User: The target is a response regulator receiver domain-containing protein from Ekhidna, and the binder is an 84-residue minibinder.

Target: MKRILIADDSFFQRKILGDIVDELGHKYEAVSSGEEMLEKLDDSFDCIFLDLLMGGMSGIEALKELKKRNNSVPVIVITADVQKARREESLELGAAGFMNKVVSKDELERILNDVLSQAK

Starting binder: SDEEIAREVAKDLAKLAARIQDFPKKLRRKQLKRLRRLRRALAAGRLEQVVVEFYYFTIDVLRLYVEVMQEWERNGRKGRPGDQ

Predicted complex (target, then binder):
Amino acid sequence: MKRILIADDSFFQRKILGDIVDELGHKYEAVSSGEEMLEKLDDSFDCIFLDLLMGGMSGIEALKELKKRNNSVPVIVITADVQKARREESLELGAAGFMNKVVSKDELERILNDVLSQAK
Amino acid sequence: SDEEIAREVAKDLAKLAARIQDFPKKLRRKQLKRLRRLRRALAAGRLEQVVVEFYYFTIDVLRLYVEVMQEWERNGRKGRPGDQ
Repeated sequence: MKRILIADDSFFQRKILGDIVDELGHKYEAVSSGEEMLEKLDDSFDCIFLDLLMGGMSGIEALKELKKRNNSVPVIVITADVQKARREESLELGAAGFMNKVVSKDELERILNDVLSQAK
Repeated sequence: SDEEIAREVAKDLAKLAARIQDFPKKLRRKQLKRLRRLRRALAAGRLEQVVVEFYYFTIDVLRLYVEVMQEWERNGRKGRPGDQ
């Protein structure tokens, strides 16, 4: 059982992702902003699901802040932003994985398991 | 509370409406019609029905949005999204 922090400013996206996490047998907390994510994050989380297209602090700004804080919790970016440069920028900033919305349970499970197996 | 959920749903509807503006004209009109129907149901107090219907509407719109934006990207981002 793992604990996931979901940061997405869409109520239904948080619900969709939360339902998948529940189906995978994990727990989650969901927040609606990058600022709230940074406030809630602690060592009890095993992974962050981070959207790039948020009002206020963007997901890229959030990734930069996580890097400044020497964050050790792996981040999977899950976003509707399809720009190739955004994928490259996310990975350069330390994202452990990148997915475009809309995600299937099987795709998310595969990527999450890959990311968690690398975090030792 | 129901009131807090209804407020969050209204915020999501506004975000989806903004994404729909980038759709090709025919697709945009179709999705705006669906969105207006959901707004009316929300105003009518049918929150439980709206939450279920909006869950799937959100999935549909985001899937379409990604496809539209991918096509726009492939075309060198000329003009507006959806004009191609």

Where do they meet?

Reply: The site centres on a target helix bearing F11, F12, Q13, R14, K15, I16 and D19, flanked by loops that include D9, S10, A80, V82, K101 and V102. The binder covers it with helices 1 and 3. All structures and binding outcomes here are computed, not measured. Each step is compared with the baseline, the best design so far.

User: What does F54W do?

Reply: Binder F54, in helix 3, rests against target F12. With tryptophan, the modelled interaction gets much weaker. The binder cannot be placed reliably, possibly because the larger ring has no room beside F12.

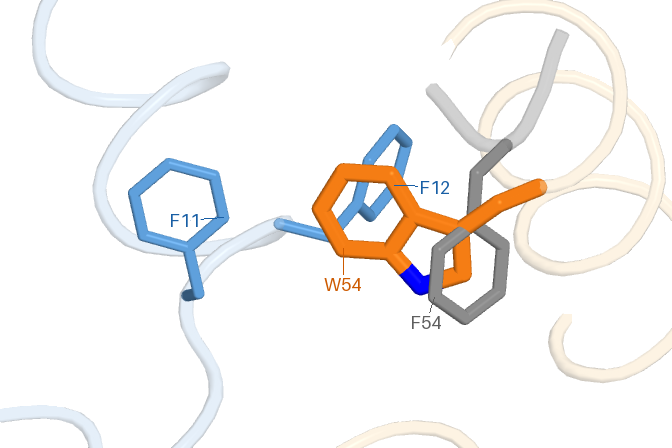
F54W near target F11 and F12, with the old side chain gray, the new one orange and target residues blue. Throughout, dashed lines are the polar contacts of just the one model drawn; the text follows the consensus of the predictions, so the two can differ.

User: And V51F?

Reply: Binder V51, in the same helix, also touches target F12. This replacement makes the modelled interaction much stronger and enters the baseline. Phenylalanine reaches target F11, F12 and K15, probably burying more nonpolar surface. Binder T58, I59 and M69 also gain contacts with target I16, V102 and V82, respectively.

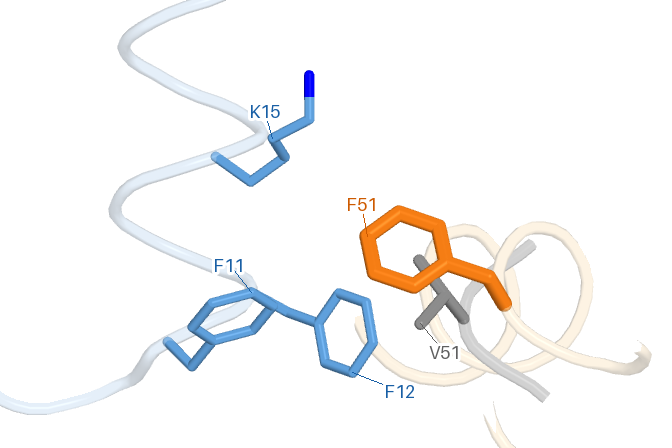
V51F beside target F11, F12 and K15.

User: What about V9L+D12L?

Reply: In helix 1, V9 lies against target F11 and F12, while D12 hydrogen-bonds to target S10 and the backbone of F11 and F12. The modelled interaction becomes far weaker, with no dependable placement. Leucine cannot make aspartate's hydrogen bonds, a plausible cause, though V9L may contribute.

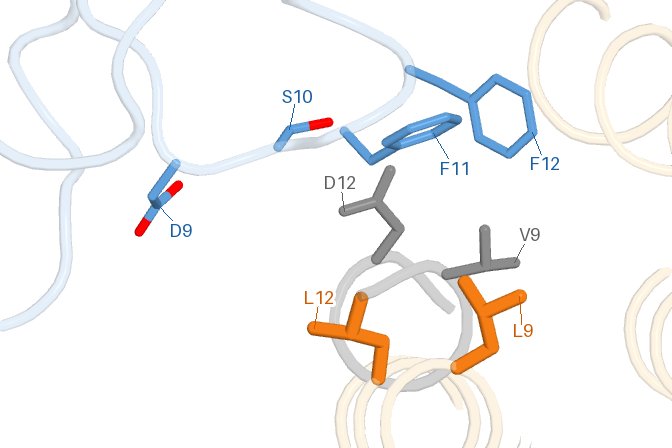
V9L+D12L overlaid on the earlier pose, near target D9, S10, F11 and F12.

User: How does V9M+Y55I fare?

Reply: Binder V9 touches the target's two phenylalanines. Y55, in helix 3, spans target F12, K15 and I16 and hydrogen-bonds to D19. The pair greatly weakens the modelled interaction, and no convincing arrangement emerges. Isoleucine lacks tyrosine's reach and hydroxyl, and methionine may crowd its neighbours; either could be responsible.

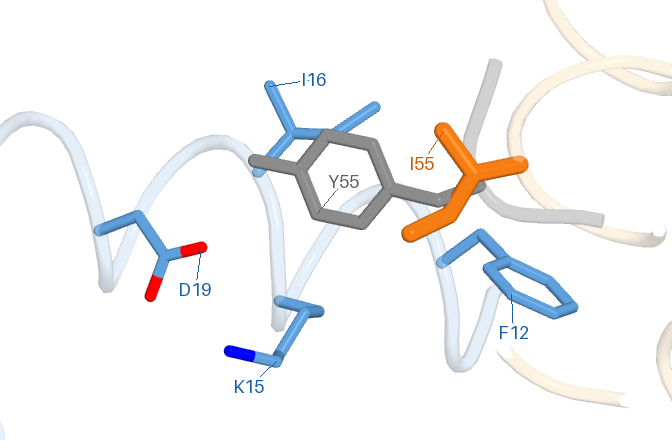
Y55I with target F12, K15, I16 and D19.

User: What happens with I5V+I59E+L62E?

Reply: I5 in helix 1 touches target F11. In helix 3, I59 meets target I16 and V102, and L62 meets Q13. The modelled interaction is much weaker. V5 keeps its contact, but E59 loses target V102, and E62 only grazes Q13, A80, K101 and V102. Burying two carboxylates against a partly nonpolar surface is probably costly.

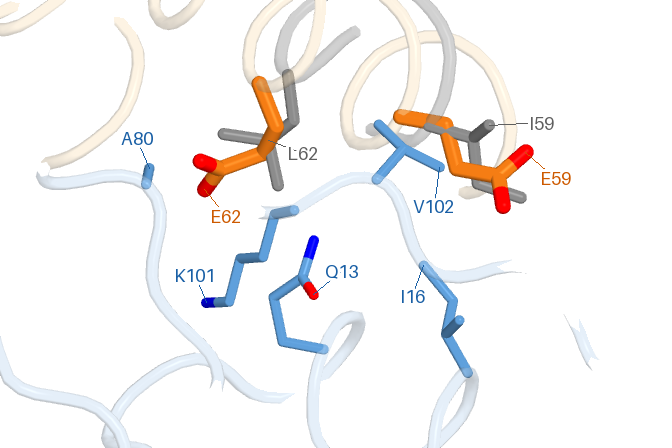
I59E+L62E among target Q13, I16, A80, K101 and V102.

User: What does F51I do?

Reply: Binder F51 contacts target F11, F12 and K15. Isoleucine leaves the modelled interaction far weaker. It reaches only F12, and binder I5 and V9 lose target F11, suggesting that this baseline relies on the ring to cover the aromatic patch.

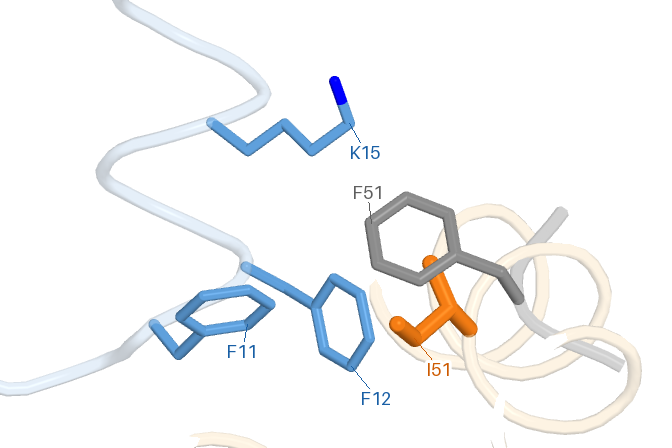
F51I beside target F11, F12 and K15.

User: And V66Y?

Reply: V66, in helix 3, sits against target A80 and V82. The modelled interaction weakens sharply. Tyrosine touches target D81 and hydrogen-bonds to Q83 and R86, but the binder shifts, losing its E8 salt bridge to target R14 and its F51 contact with target F11. Accommodating the bulky ring seems to cost more than the new bonds repay.

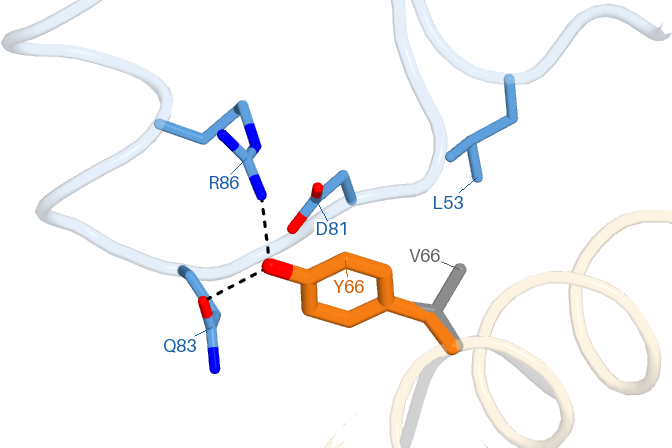
V66Y near target L53, D81, Q83 and R86, with the old binder overlaid on the new pose.

User: What comes of R19Y+R77G?

Reply: Binder R19, in helix 1, brushes target L53, and loop residue R77 brushes target Q83. The modelled interaction is essentially unchanged, so the baseline stays. Y19 skims target L53 and A80, G77 has no lasting contact, and binder K15 gains a salt bridge to target D51. Both replaced positions appear peripheral.

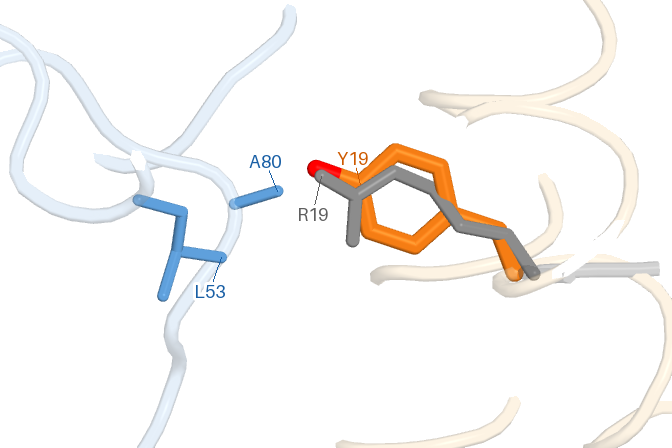
R19Y near target L53 and A80.

User: How about M69I?

Reply: M69, in helix 3, leans on target V82. Here the modelled interaction gets weaker. Isoleucine still touches V82, and binder W72 and E73 gain target Q83 and K84, but Y55 loses its hydrogen bond to target D19 and T58 loses target I16. The branched side chain may subtly change how the helix sits.

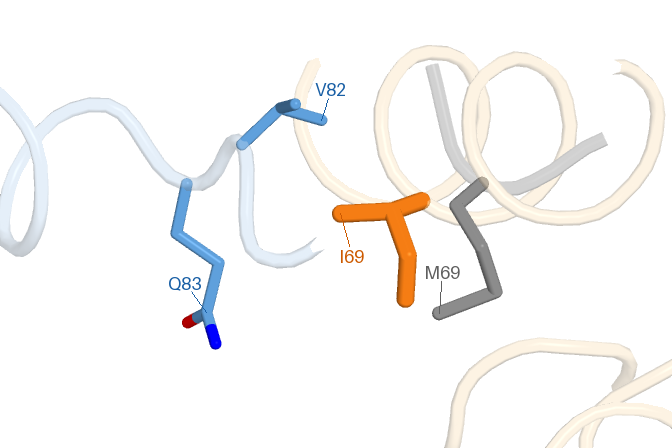
M69I beside target V82 and Q83.

User: What does F51I+I59Q+D83R give?

Reply: Binder F51 covers target F11, F12 and K15, I59 touches target I16 and V102, and loop residue D83 has no stable contact. The result is a much weaker modelled interaction. Q59 keeps its contacts and hydrogen-bonds to target Q13, and R83 stays free, but I51 retains only F12, and binder T58 and M69 lose contacts. F51I alone is damaging on this baseline, so the other replacements are hard to judge.

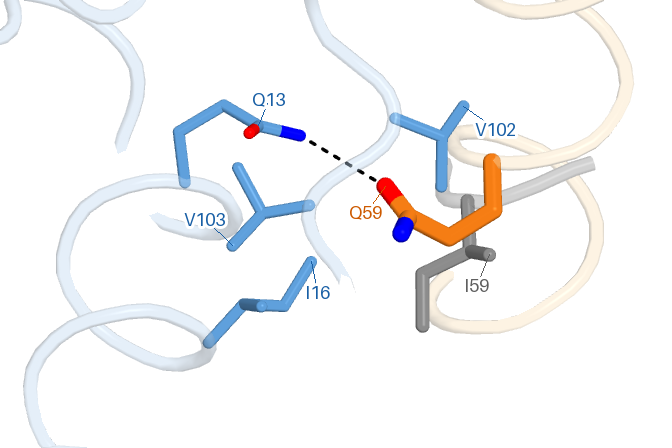
I59Q with target Q13, I16, V102 and V103.

User: And D12H+Y55Q?

Reply: Binder D12 hydrogen-bonds to target S10 and the adjoining backbone, while Y55 lies along the target helix and bonds to D19. The modelled interaction gets far weaker, leaving the binder's position uncertain. Two polar anchors are probably disturbed, though their shares cannot be separated.

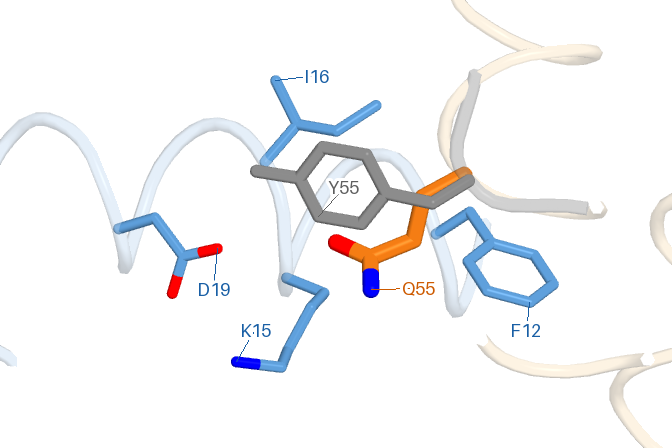
Y55Q overlaid on the earlier pose, with target F12, K15, I16 and D19.

User: What about E8Q+L13F+F54G?

Reply: In helix 1, E8 touches target F11 and forms a salt bridge with R14, while L13 has no persistent contact. Binder F54 rests on target F12. The modelled interaction gets stronger, and all three join the baseline. Q8 keeps F11 and hydrogen-bonds to R14. Binder F13 now meets target F12, which G54 scarcely reaches, and F51 loses target F12 and K15. The new ring may fill space vacated at position 54, but no replacement is tested alone.

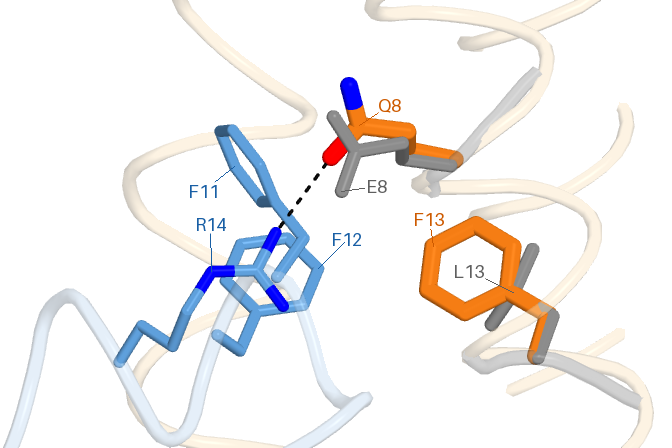
E8Q+L13F beside target F11, F12 and R14.

User: What does F51I do on this baseline?

Reply: Binder F51 now touches only target F11. The modelled interaction holds about level, and the replacement is not kept. Isoleucine contacts target K15 instead. With binder F13 covering target F12, the ring at 51 seems to matter less than before.

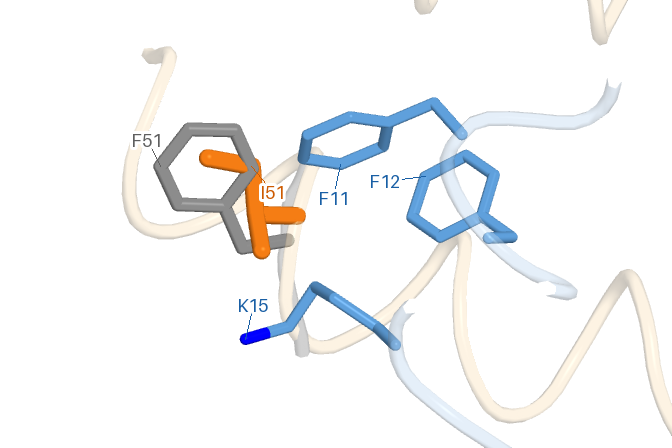
F51I with target F11, F12 and K15.

User: How does D12Q+E73R turn out?

Reply: Binder D12 hydrogen-bonds to target S10 and the F11 and F12 backbone, whereas E73, in helix 3, only skims target V82 and Q83. The modelled interaction is far weaker, without a trustworthy placement. D12Q is the likelier cause, since a short, negative side chain suits the exposed backbone amides at a helix's start. However, D12 is never replaced alone.

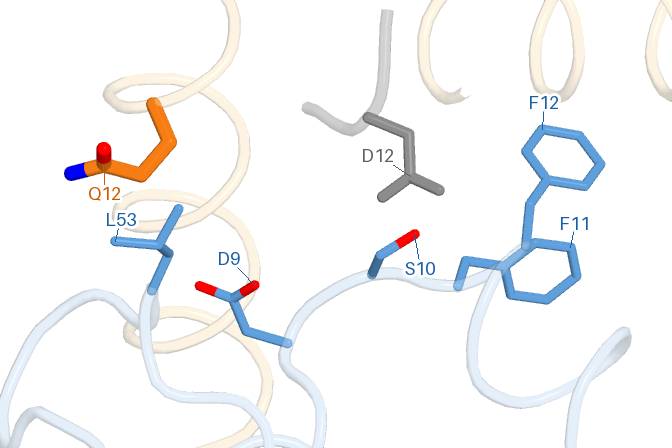
D12Q overlaid on the earlier pose, near target D9, S10, F11, F12 and L53.

User: And F51I+L62T?

Reply: Binder F51 touches target F11, and L62 lies against target Q13. Together the replacements strengthen the modelled interaction, and both enter the baseline. I51 only grazes target F11, F12 and K15, while T62 hydrogen-bonds to Q13 and fits against K101 and V102. Since F51I alone changes little here, the small, polar threonine probably supplies the gain.

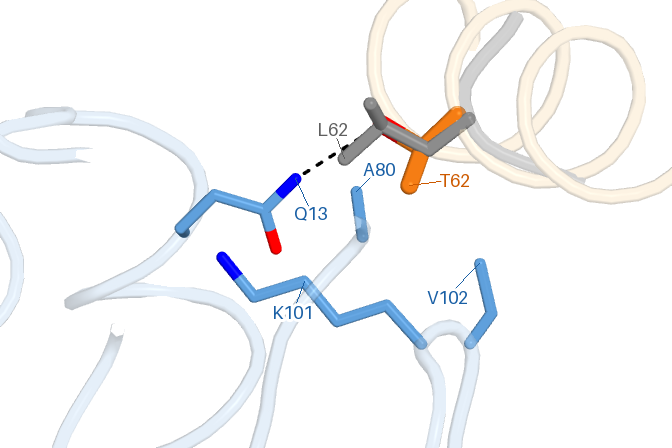
L62T among target Q13, A80, K101 and V102.

User: What happens with Q8E+T62L+R77G?

Reply: Binder Q8 hydrogen-bonds to target R14, T62 bonds to target Q13 and touches K101 and V102, and R77 brushes target Q83. A weaker modelled interaction results. E8 restores the salt bridge and G77 makes no lasting contact, while L62 keeps only Q13, without the hydrogen bond. Losing threonine is the likeliest explanation, consistent with the previous step.

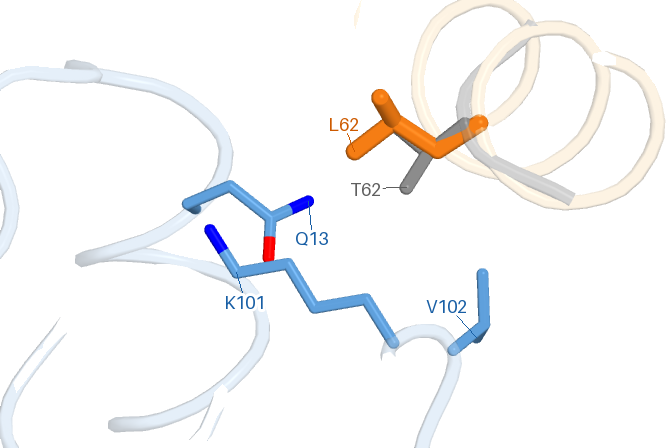
T62L beside target Q13, K101 and V102.

User: What about V9I+R37E?

Reply: Binder V9 touches target F11 and F12, while R37, in helix 2, has no regular contact. The modelled interaction stays much the same, and the baseline stands. I9 keeps both contacts and E37 makes none, so the extra methyl group appears tolerated without benefit.

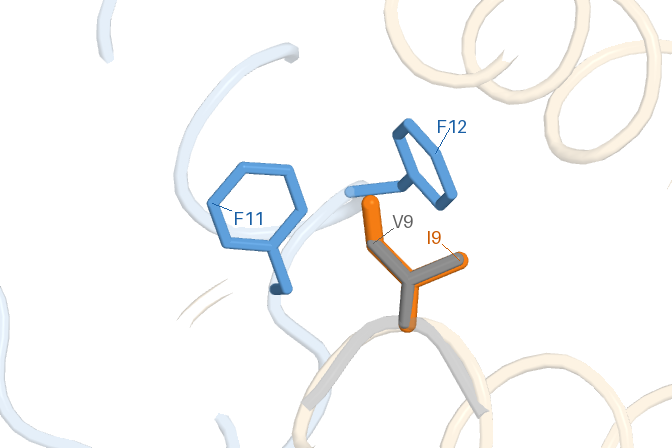
V9I against target F11 and F12.

User: Which design ranks best overall?

Reply: The one carrying E8Q+L13F+V51I+F54G+L62T, which has a confidently predicted interface and a much stronger modelled interaction than the start.

Its sequence: SDEEIARQVAKDFAKLAARIQDFPKKLRRKQLKRLRRLRRALAAGRLEQVIVEGYYFTIDVTRLYVEVMQEWERNGRKGRPGDQ

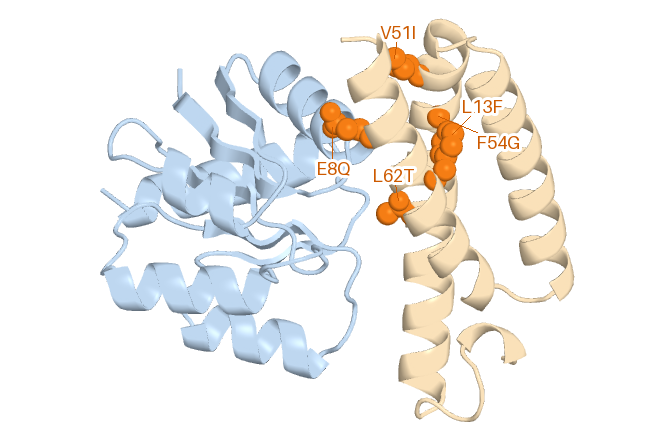
The whole final complex, with the target pale blue, the binder pale orange and side chains that differ from the start as orange spheres.

User: What does this target want from a binder?

Reply: The predictions favor nonpolar cover over target F11 and F12, from binder I5, valine or isoleucine at 9, and a well-placed aromatic ring. F51 helps in one setting but becomes dispensable with Q8, F13 and G54 present. They also favor precise polar partners: binder D12 at the start of the target helix, Y55 reaching target D19, Q8 meeting target R14, and T62 bonding to target Q13. Along helix 3, the preferred designs keep hydrophobic I59 against target I16 and V102, compact V66 against target A80 and V82, and unbranched M69 against V82.

The predictions disfavor tryptophan at binder position 54 and tyrosine at 66. Judging from combined replacements, they also argue against paired acids at 59 and 62, and against giving up D12 or Y55.